The binder here covers a stretch of β-strands and adjoining loops on uS17, a protein of the bacterial small ribosomal subunit. Valines and isoleucines share this surface with threonines and charged side chains.

The target: MSKIMSDTTNPEATPERNLRKSREGVVVSNKMNKTIVIAIVERIRHQKYEKFITRTKKLYAHDETNSAQIGDRVRVMETRPLSKLKRWRVIEILERAK

The starting binder, a nanobody: QVQLQESGGGLVQAGGSLRLSCAASGRTSGLALMGWFRQAPGKEREFVTAIEWNGGSTNYADSVKGRFTISRDNAKNTAYLQMNSLKPEDTAVYYCAGLALLSPYTLALKLYWGQGTQVTVSS

A model of the two together, with the target as the first chain:
Amino acid sequence: MSKIMSDTTNPEATPERNLRKSREGVVVSNKMNKTIVIAIVERIRHQKYEKFITRTKKLYAHDETNSAQIGDRVRVMETRPLSKLKRWRVIEILERAK
Amino acid sequence: QVQLQESGGGLVQAGGSLRLSCAASGRTSGLALMGWFRQAPGKEREFVTAIEWNGGSTNYADSVKGRFTISRDNAKNTAYLQMNSLKPEDTAVYYCAGLALLSPYTLALKLYWGQGTQVTVSS
């Protein structure tokens, strides 16, 4: 998992698993056409304090069918930039809200 | 696993103020964000504001910037929403929302909701 961006592996081994980042998160905005905002959590090493912290981050993802709703848990996959901020696309709704 | 209890709603004149509270209980160790959404009659639930639980960073919807202030008291597991300069278009049911890890061993998140409290702003 350490060589995310430089994965130039064999073309024959092109399952989704070996080349691109995916993330799971919760939809927090779906007001834009074909675009959702999701919240994800990362554990990162804080460079000044030498300890892990939990940090929330917003990702902008393409939702071609406008099907994701606020509170849904979704999986998104990294894609070519679709706009300045939109570098992800929804590939699965894992759990509907409510 | 996480329960949210809201208070502070009510009826207020335009230009007035209200303060909402949301206390989290249950398994709160994985709490990452707390905030509010609101739902006006006939409309979809919309984001209002959130505060990152450990870092304190805040985010506001454009429609409330400068009028609403979110804060938190981590010792009480409670978030507060100070709403000033209220307008009739702020009338809605306000839902506290908490975003929390499902387990200490995963980064999967779940959004938990409070029961909602009515805020009515009369003109």

Every structure and every effect on binding below is a computational prediction, not a measurement. Residues are numbered sequentially along each chain, with no antibody numbering scheme.

At the outset, the binder's CDR3 lies across the target's Val26, Ile40, Val41 and Arg43, while CDR1 and CDR2 meet Thr56 and the framework rests on Ile70. Each variant is built on the parent, the best design so far, and compared with it.

What Y105F produces is essentially unaltered predicted binding. Neither ring makes steady contact with the target from this CDR3 position, so the missing hydroxyl probably matters little, although the neighboring Pro104 loses its backbone hydrogen bond to the target's Arg43. The parent stays.

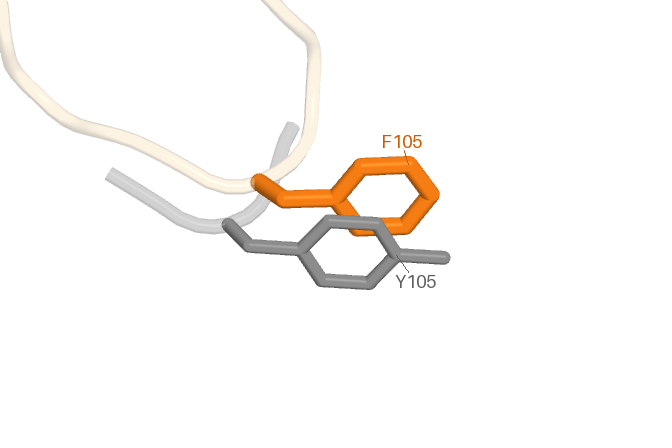
Y105F, with no target residue close enough to draw; in close-ups the old side chain is gray, the new one orange and target residues blue. Each close-up shows one of several predicted models, with close polar atoms joined by dashes; only those that persist from model to model count as bonds in the text.

L111G flags a possible loss of affinity. In the parent, CDR3's Leu111 packs against the target's Val26; with glycine, the binder cannot be placed reliably. Stripping off the side chain plausibly removes hydrophobic cover and loosens the loop.

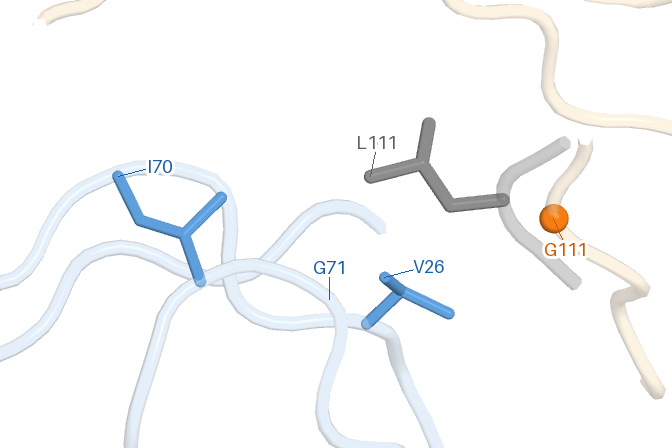
L111G laid onto the parent's pose, with target Val26, Ile70 and Gly71.

The variant with A32Y and L111I is predicted to bind about the same. CDR1's Ala32 only grazes the target, whereas tyrosine packs on Val41, Thr54 and Thr56 and hydrogen-bonds to Thr54. Ile111 keeps the target's Val26 and adds Gly71. Elsewhere, the binder's Leu107 picks up Glu42, but its Leu101 loses Val41. The added contacts bring no net gain, and neither swap is kept.

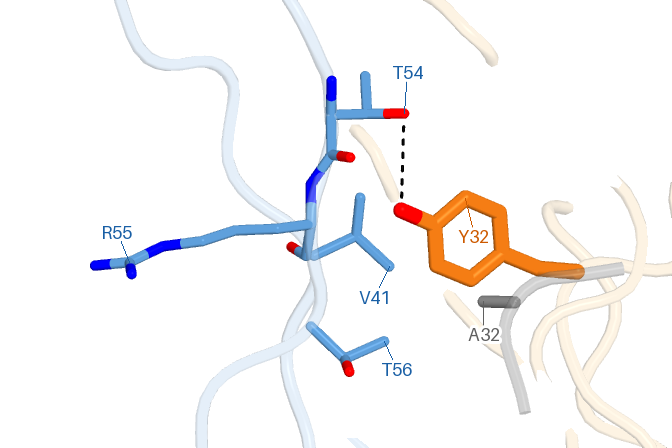
A32Y beside target Val41, Thr54, Arg55 and Thr56.

After P104D and L107Y, the modelled interface is about as stable as before. Both sit in CDR3, by the target's Arg43. Tyr107 packs on it as leucine does, while Asp104 gives up proline's backbone hydrogen bond and hardly reaches the arginine, despite their opposite charges. The parent stands.

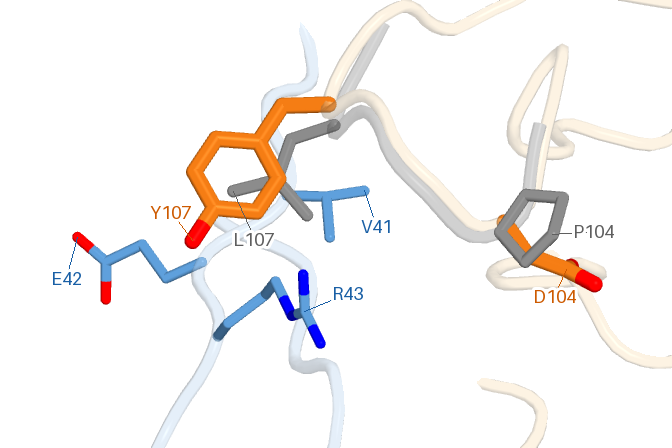
P104D and L107Y near target Val41, Glu42 and Arg43.

L109F produces weaker predicted binding. CDR3's Leu109 nestles against the target's Ile40 and Val41, and the phenylalanine version has no dependable pose. A rigid ring may be too bulky here.

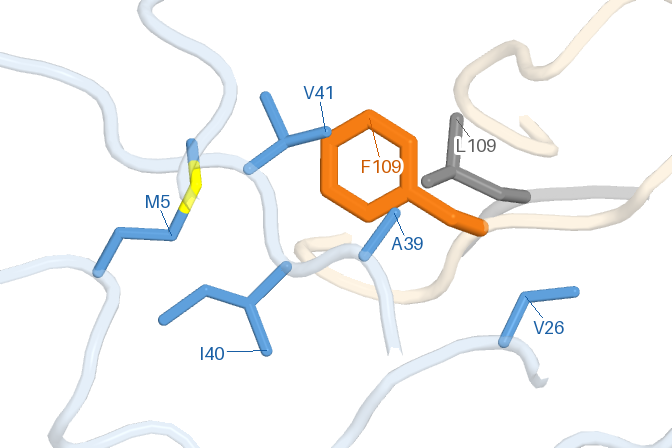
L109F with target Met5, Val26, Ala39, Ile40 and Val41.

The computed flag on A108P is a possible drop in affinity. Ala108, in CDR3, only brushes the target's Glu24 and Arg73, yet proline leaves the binder's placement uncertain. So little contact is at stake that proline's backbone restrictions are the likelier cause.

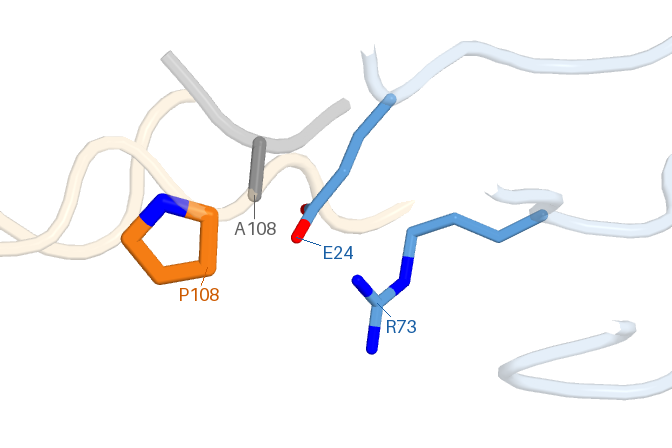
A108P near target Glu24 and Arg73.

With L99M and P104V in CDR3, the interface is predicted to bind better. Met99 still packs on the target's Val26, and Val104 keeps the backbone hydrogen bond to Arg43, but the whole pose shifts. In the framework, Phe37 gains the target's Gly71, Phe47 gains Val28, and Arg45 hydrogen-bonds to the backbone of Lys98. Meanwhile the binder's Leu107 leaves Arg43, Leu109 leaves Ile40 and Trp113 leaves Ile70. Flexible methionine or release from proline's ring could allow this reseating, but the two effects cannot be separated. This becomes the parent.

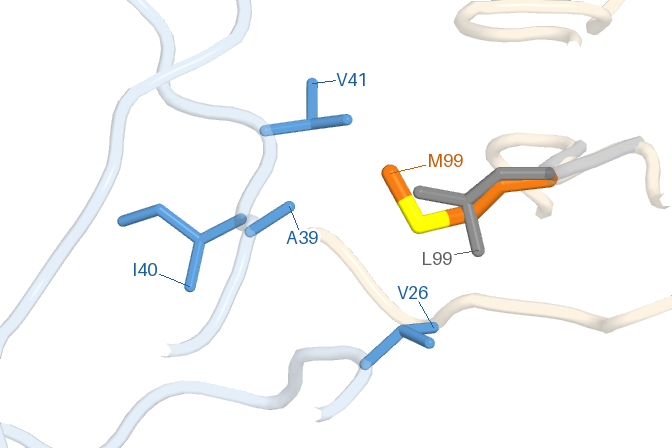
L99M, with the old binder laid onto the new pose, beside target Val26, Ala39, Ile40 and Val41.

After M99W and L109D, the predicted interface is far less stable. The parent's Met99 lies on the target's Val26, while Leu109 now packs on Glu24 and Val41 and makes a backbone hydrogen bond to Glu24. The variant yields no trustworthy pose. Tryptophan may crowd the strands, aspartate may repel Glu24, or both.

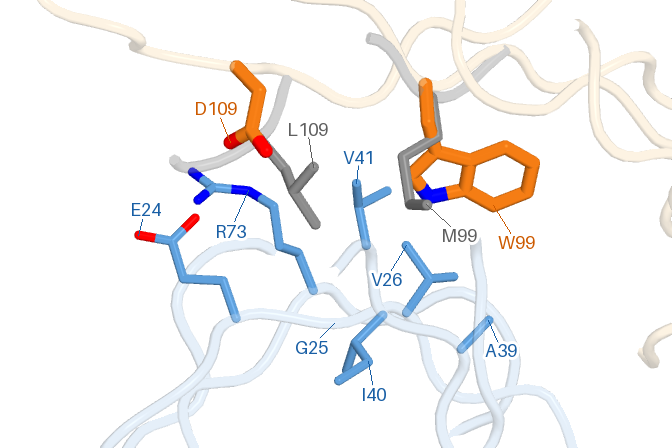
M99W and L109D laid onto the parent's pose, with target Glu24, Val26, Val41, Arg73 and their neighbors.

What L101Y produces is much weaker predicted binding. CDR3's Leu101 packs against the target's Val41, and with tyrosine the complex is no longer modelled convincingly. This spot seems to suit a compact aliphatic group better than a long ring with a polar tip.

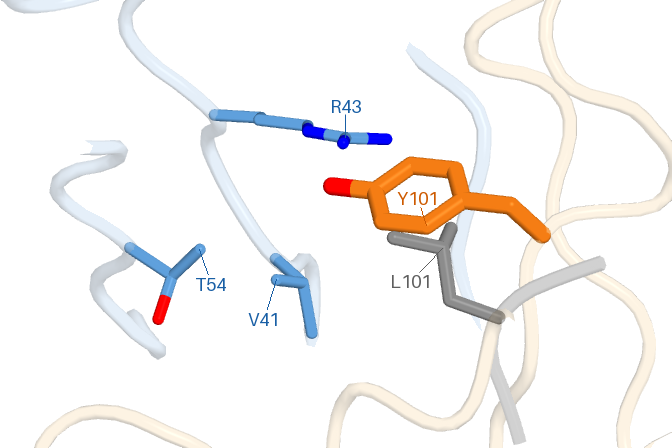
L101Y beside target Val41, Arg43 and Thr54.

E52W raises a flag for possible affinity loss. Glu52, in CDR2, packs on the target's Arg55 and Thr56 and hydrogen-bonds to both the side chain and backbone of Thr56. Tryptophan lacks those acceptor oxygens and needs more room, which may explain why no clear pose emerges.

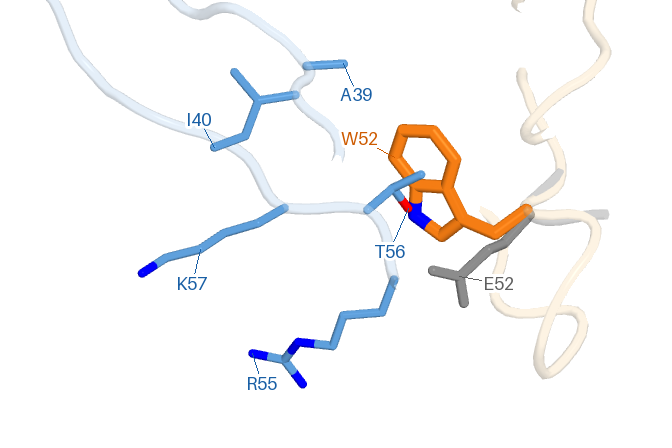
E52W laid onto the parent's pose, with target Ala39, Ile40, Arg55, Thr56 and Lys57.

The variant with E52N and V104D is expected to bind worse. Asn52 still hydrogen-bonds to the target's Thr56, but loses the bond to its backbone and the packing on Arg55 and Thr56. Asp104 preserves the backbone bond to Arg43. The lost contacts point toward the shorter, neutral asparagine, though Asp104 may share responsibility.

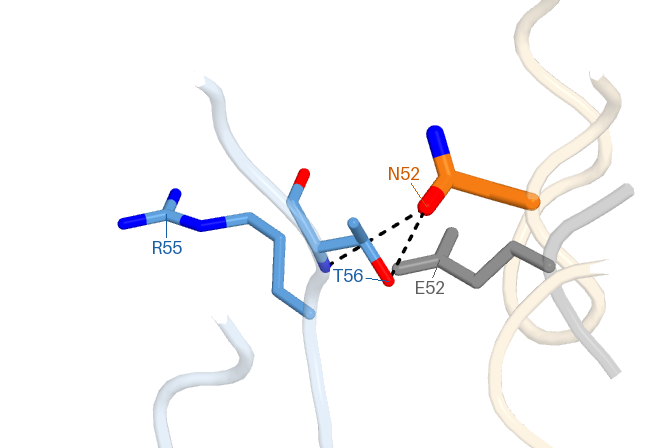
E52N beside target Arg55 and Thr56.

After Y105T and L109D, the interface is computed to be much less stable. The parent's Tyr105 merely skims the target's Arg43, whereas Leu109 is packed against Glu24 and Val41, and the variant has no settled pose. Both pairs containing L109D fare badly, suggesting that an acid is unwelcome there, although it is never tested alone.

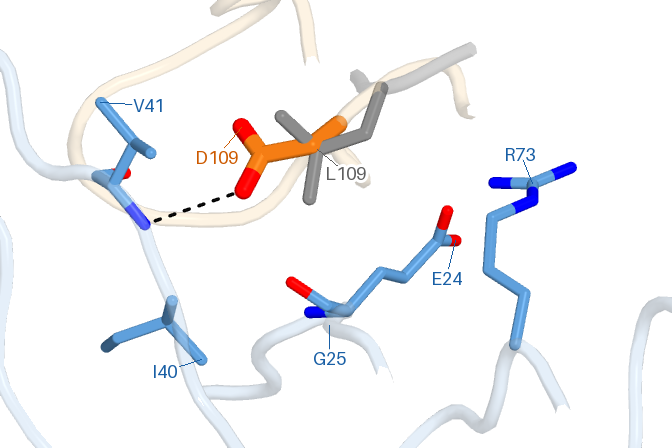
L109D with target Glu24, Gly25, Ile40, Val41 and Arg73.

L111V produces tighter predicted binding. In this parent, Leu111 packs on the target's Val26 and Arg73; valine keeps only Arg73, so the contacts do not explain the gain. Given the glycine result, the position may want a small hydrophobic side chain rather than none. The swap is carried forward.

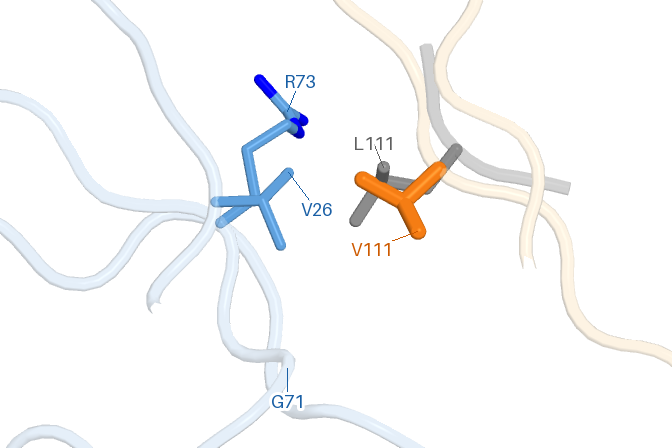
L111V beside target Val26, Gly71 and Arg73.

The flag on L109I is a possible gain in affinity. Isoleucine keeps leucine's packing and backbone hydrogen bond with the target's Glu24, trades Val41 for Gly25 and Arg73, and adds a backbone bond to Arg73. The binder's Met99 gains Ile40 and its Leu107 gains Arg23. Against that, its Asn59 loses a hydrogen bond to Lys58, and its Lys110 nears the like-charged Arg73. A β-branched residue favors an extended backbone, which may help CDR3 lie along the target's strands. This is the new parent.

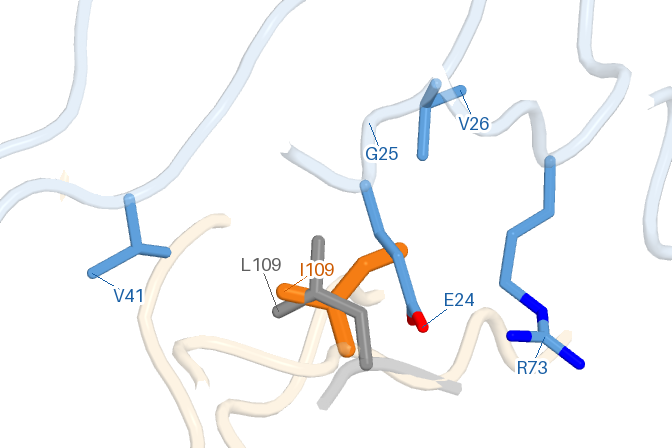
L109I with target Glu24, Gly25, Val26, Val41 and Arg73.

On this parent, the A108P variant is predicted to bind far worse. Proline, like alanine, scarcely meets the target's Glu24, but the binder's Met99 slides from Ala39 and Ile40 to Val41, and Val104 loses its backbone bond to Arg43. The binder's Ala32 gains Val41 and Asn59 regains Lys58, evidently without compensating. Again, proline probably distorts the loop.

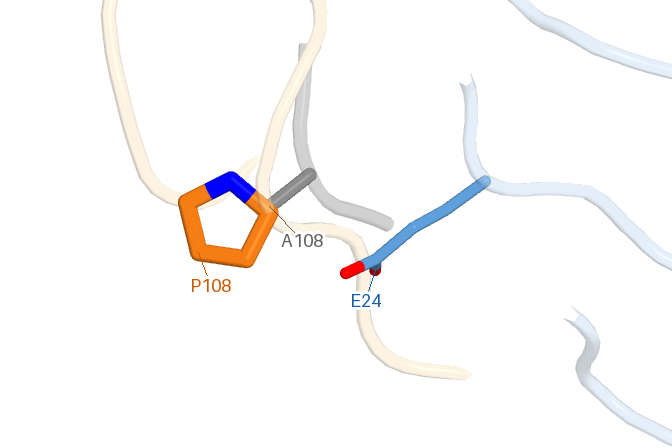
A108P near target Glu24.

After N54S, the modelled interface is about as stable as before. Neither asparagine nor serine at this CDR2 position holds a steady contact with the target, so the parent stays.

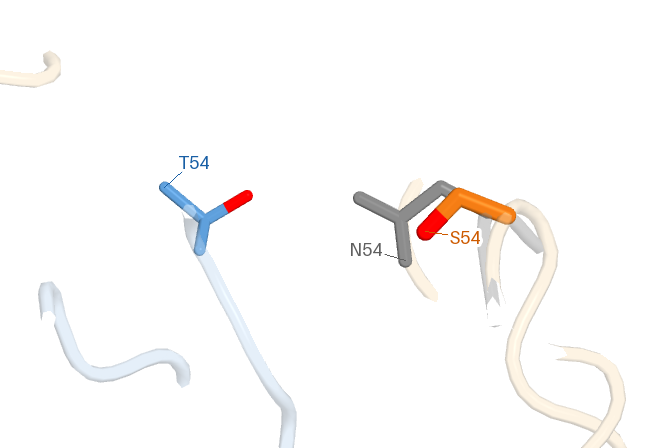
N54S near target Thr54.

The best design carries L99M, P104V, L109I and L111V, all in CDR3. Its interface is confidently modelled, and it is predicted to bind far better than the starting nanobody.

Its sequence: QVQLQESGGGLVQAGGSLRLSCAASGRTSGLALMGWFRQAPGKEREFVTAIEWNGGSTNYADSVKGRFTISRDNAKNTAYLQMNSLKPEDTAVYYCAGMALLSVYTLAIKVYWGQGTQVTVSS

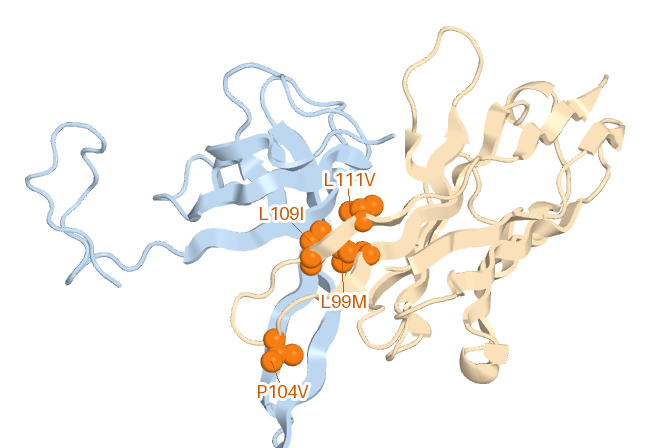
The final complex, with the target pale blue, the binder pale orange and the changed side chains as orange spheres.

For this target, the predictions favor a CDR3 that lays modest, non-aromatic hydrophobic side chains across the strands. In the final design, the binder's Met99 covers Ala39 and Ile40, Leu101 covers Val41, and Val111 sits on Val26 and Arg73. Ile109 packs on Glu24, Gly25 and Arg73, with backbone hydrogen bonds to Glu24 and Arg73, and Val104 adds another to Arg43.

Around that core, the predictions favor keeping the binder's Glu52, whose long acidic side chain reaches Arg55 and the backbone of Thr56. Its Lys110 forms a salt bridge with Glu95, and its framework residues Phe37, Arg45, Phe47 and Trp113 cover the target's Val28, Ile70, Gly71 and C-terminus, though none of these is varied.

The computed outcomes argue against aromatic rings at binder positions 52, 101 and 109, proline at 108 and glycine at 111. Aspartate at 109 and tryptophan at 99 are also suspect, on the evidence of paired swaps only. Conservative changes at 54 and 105 make little predicted difference.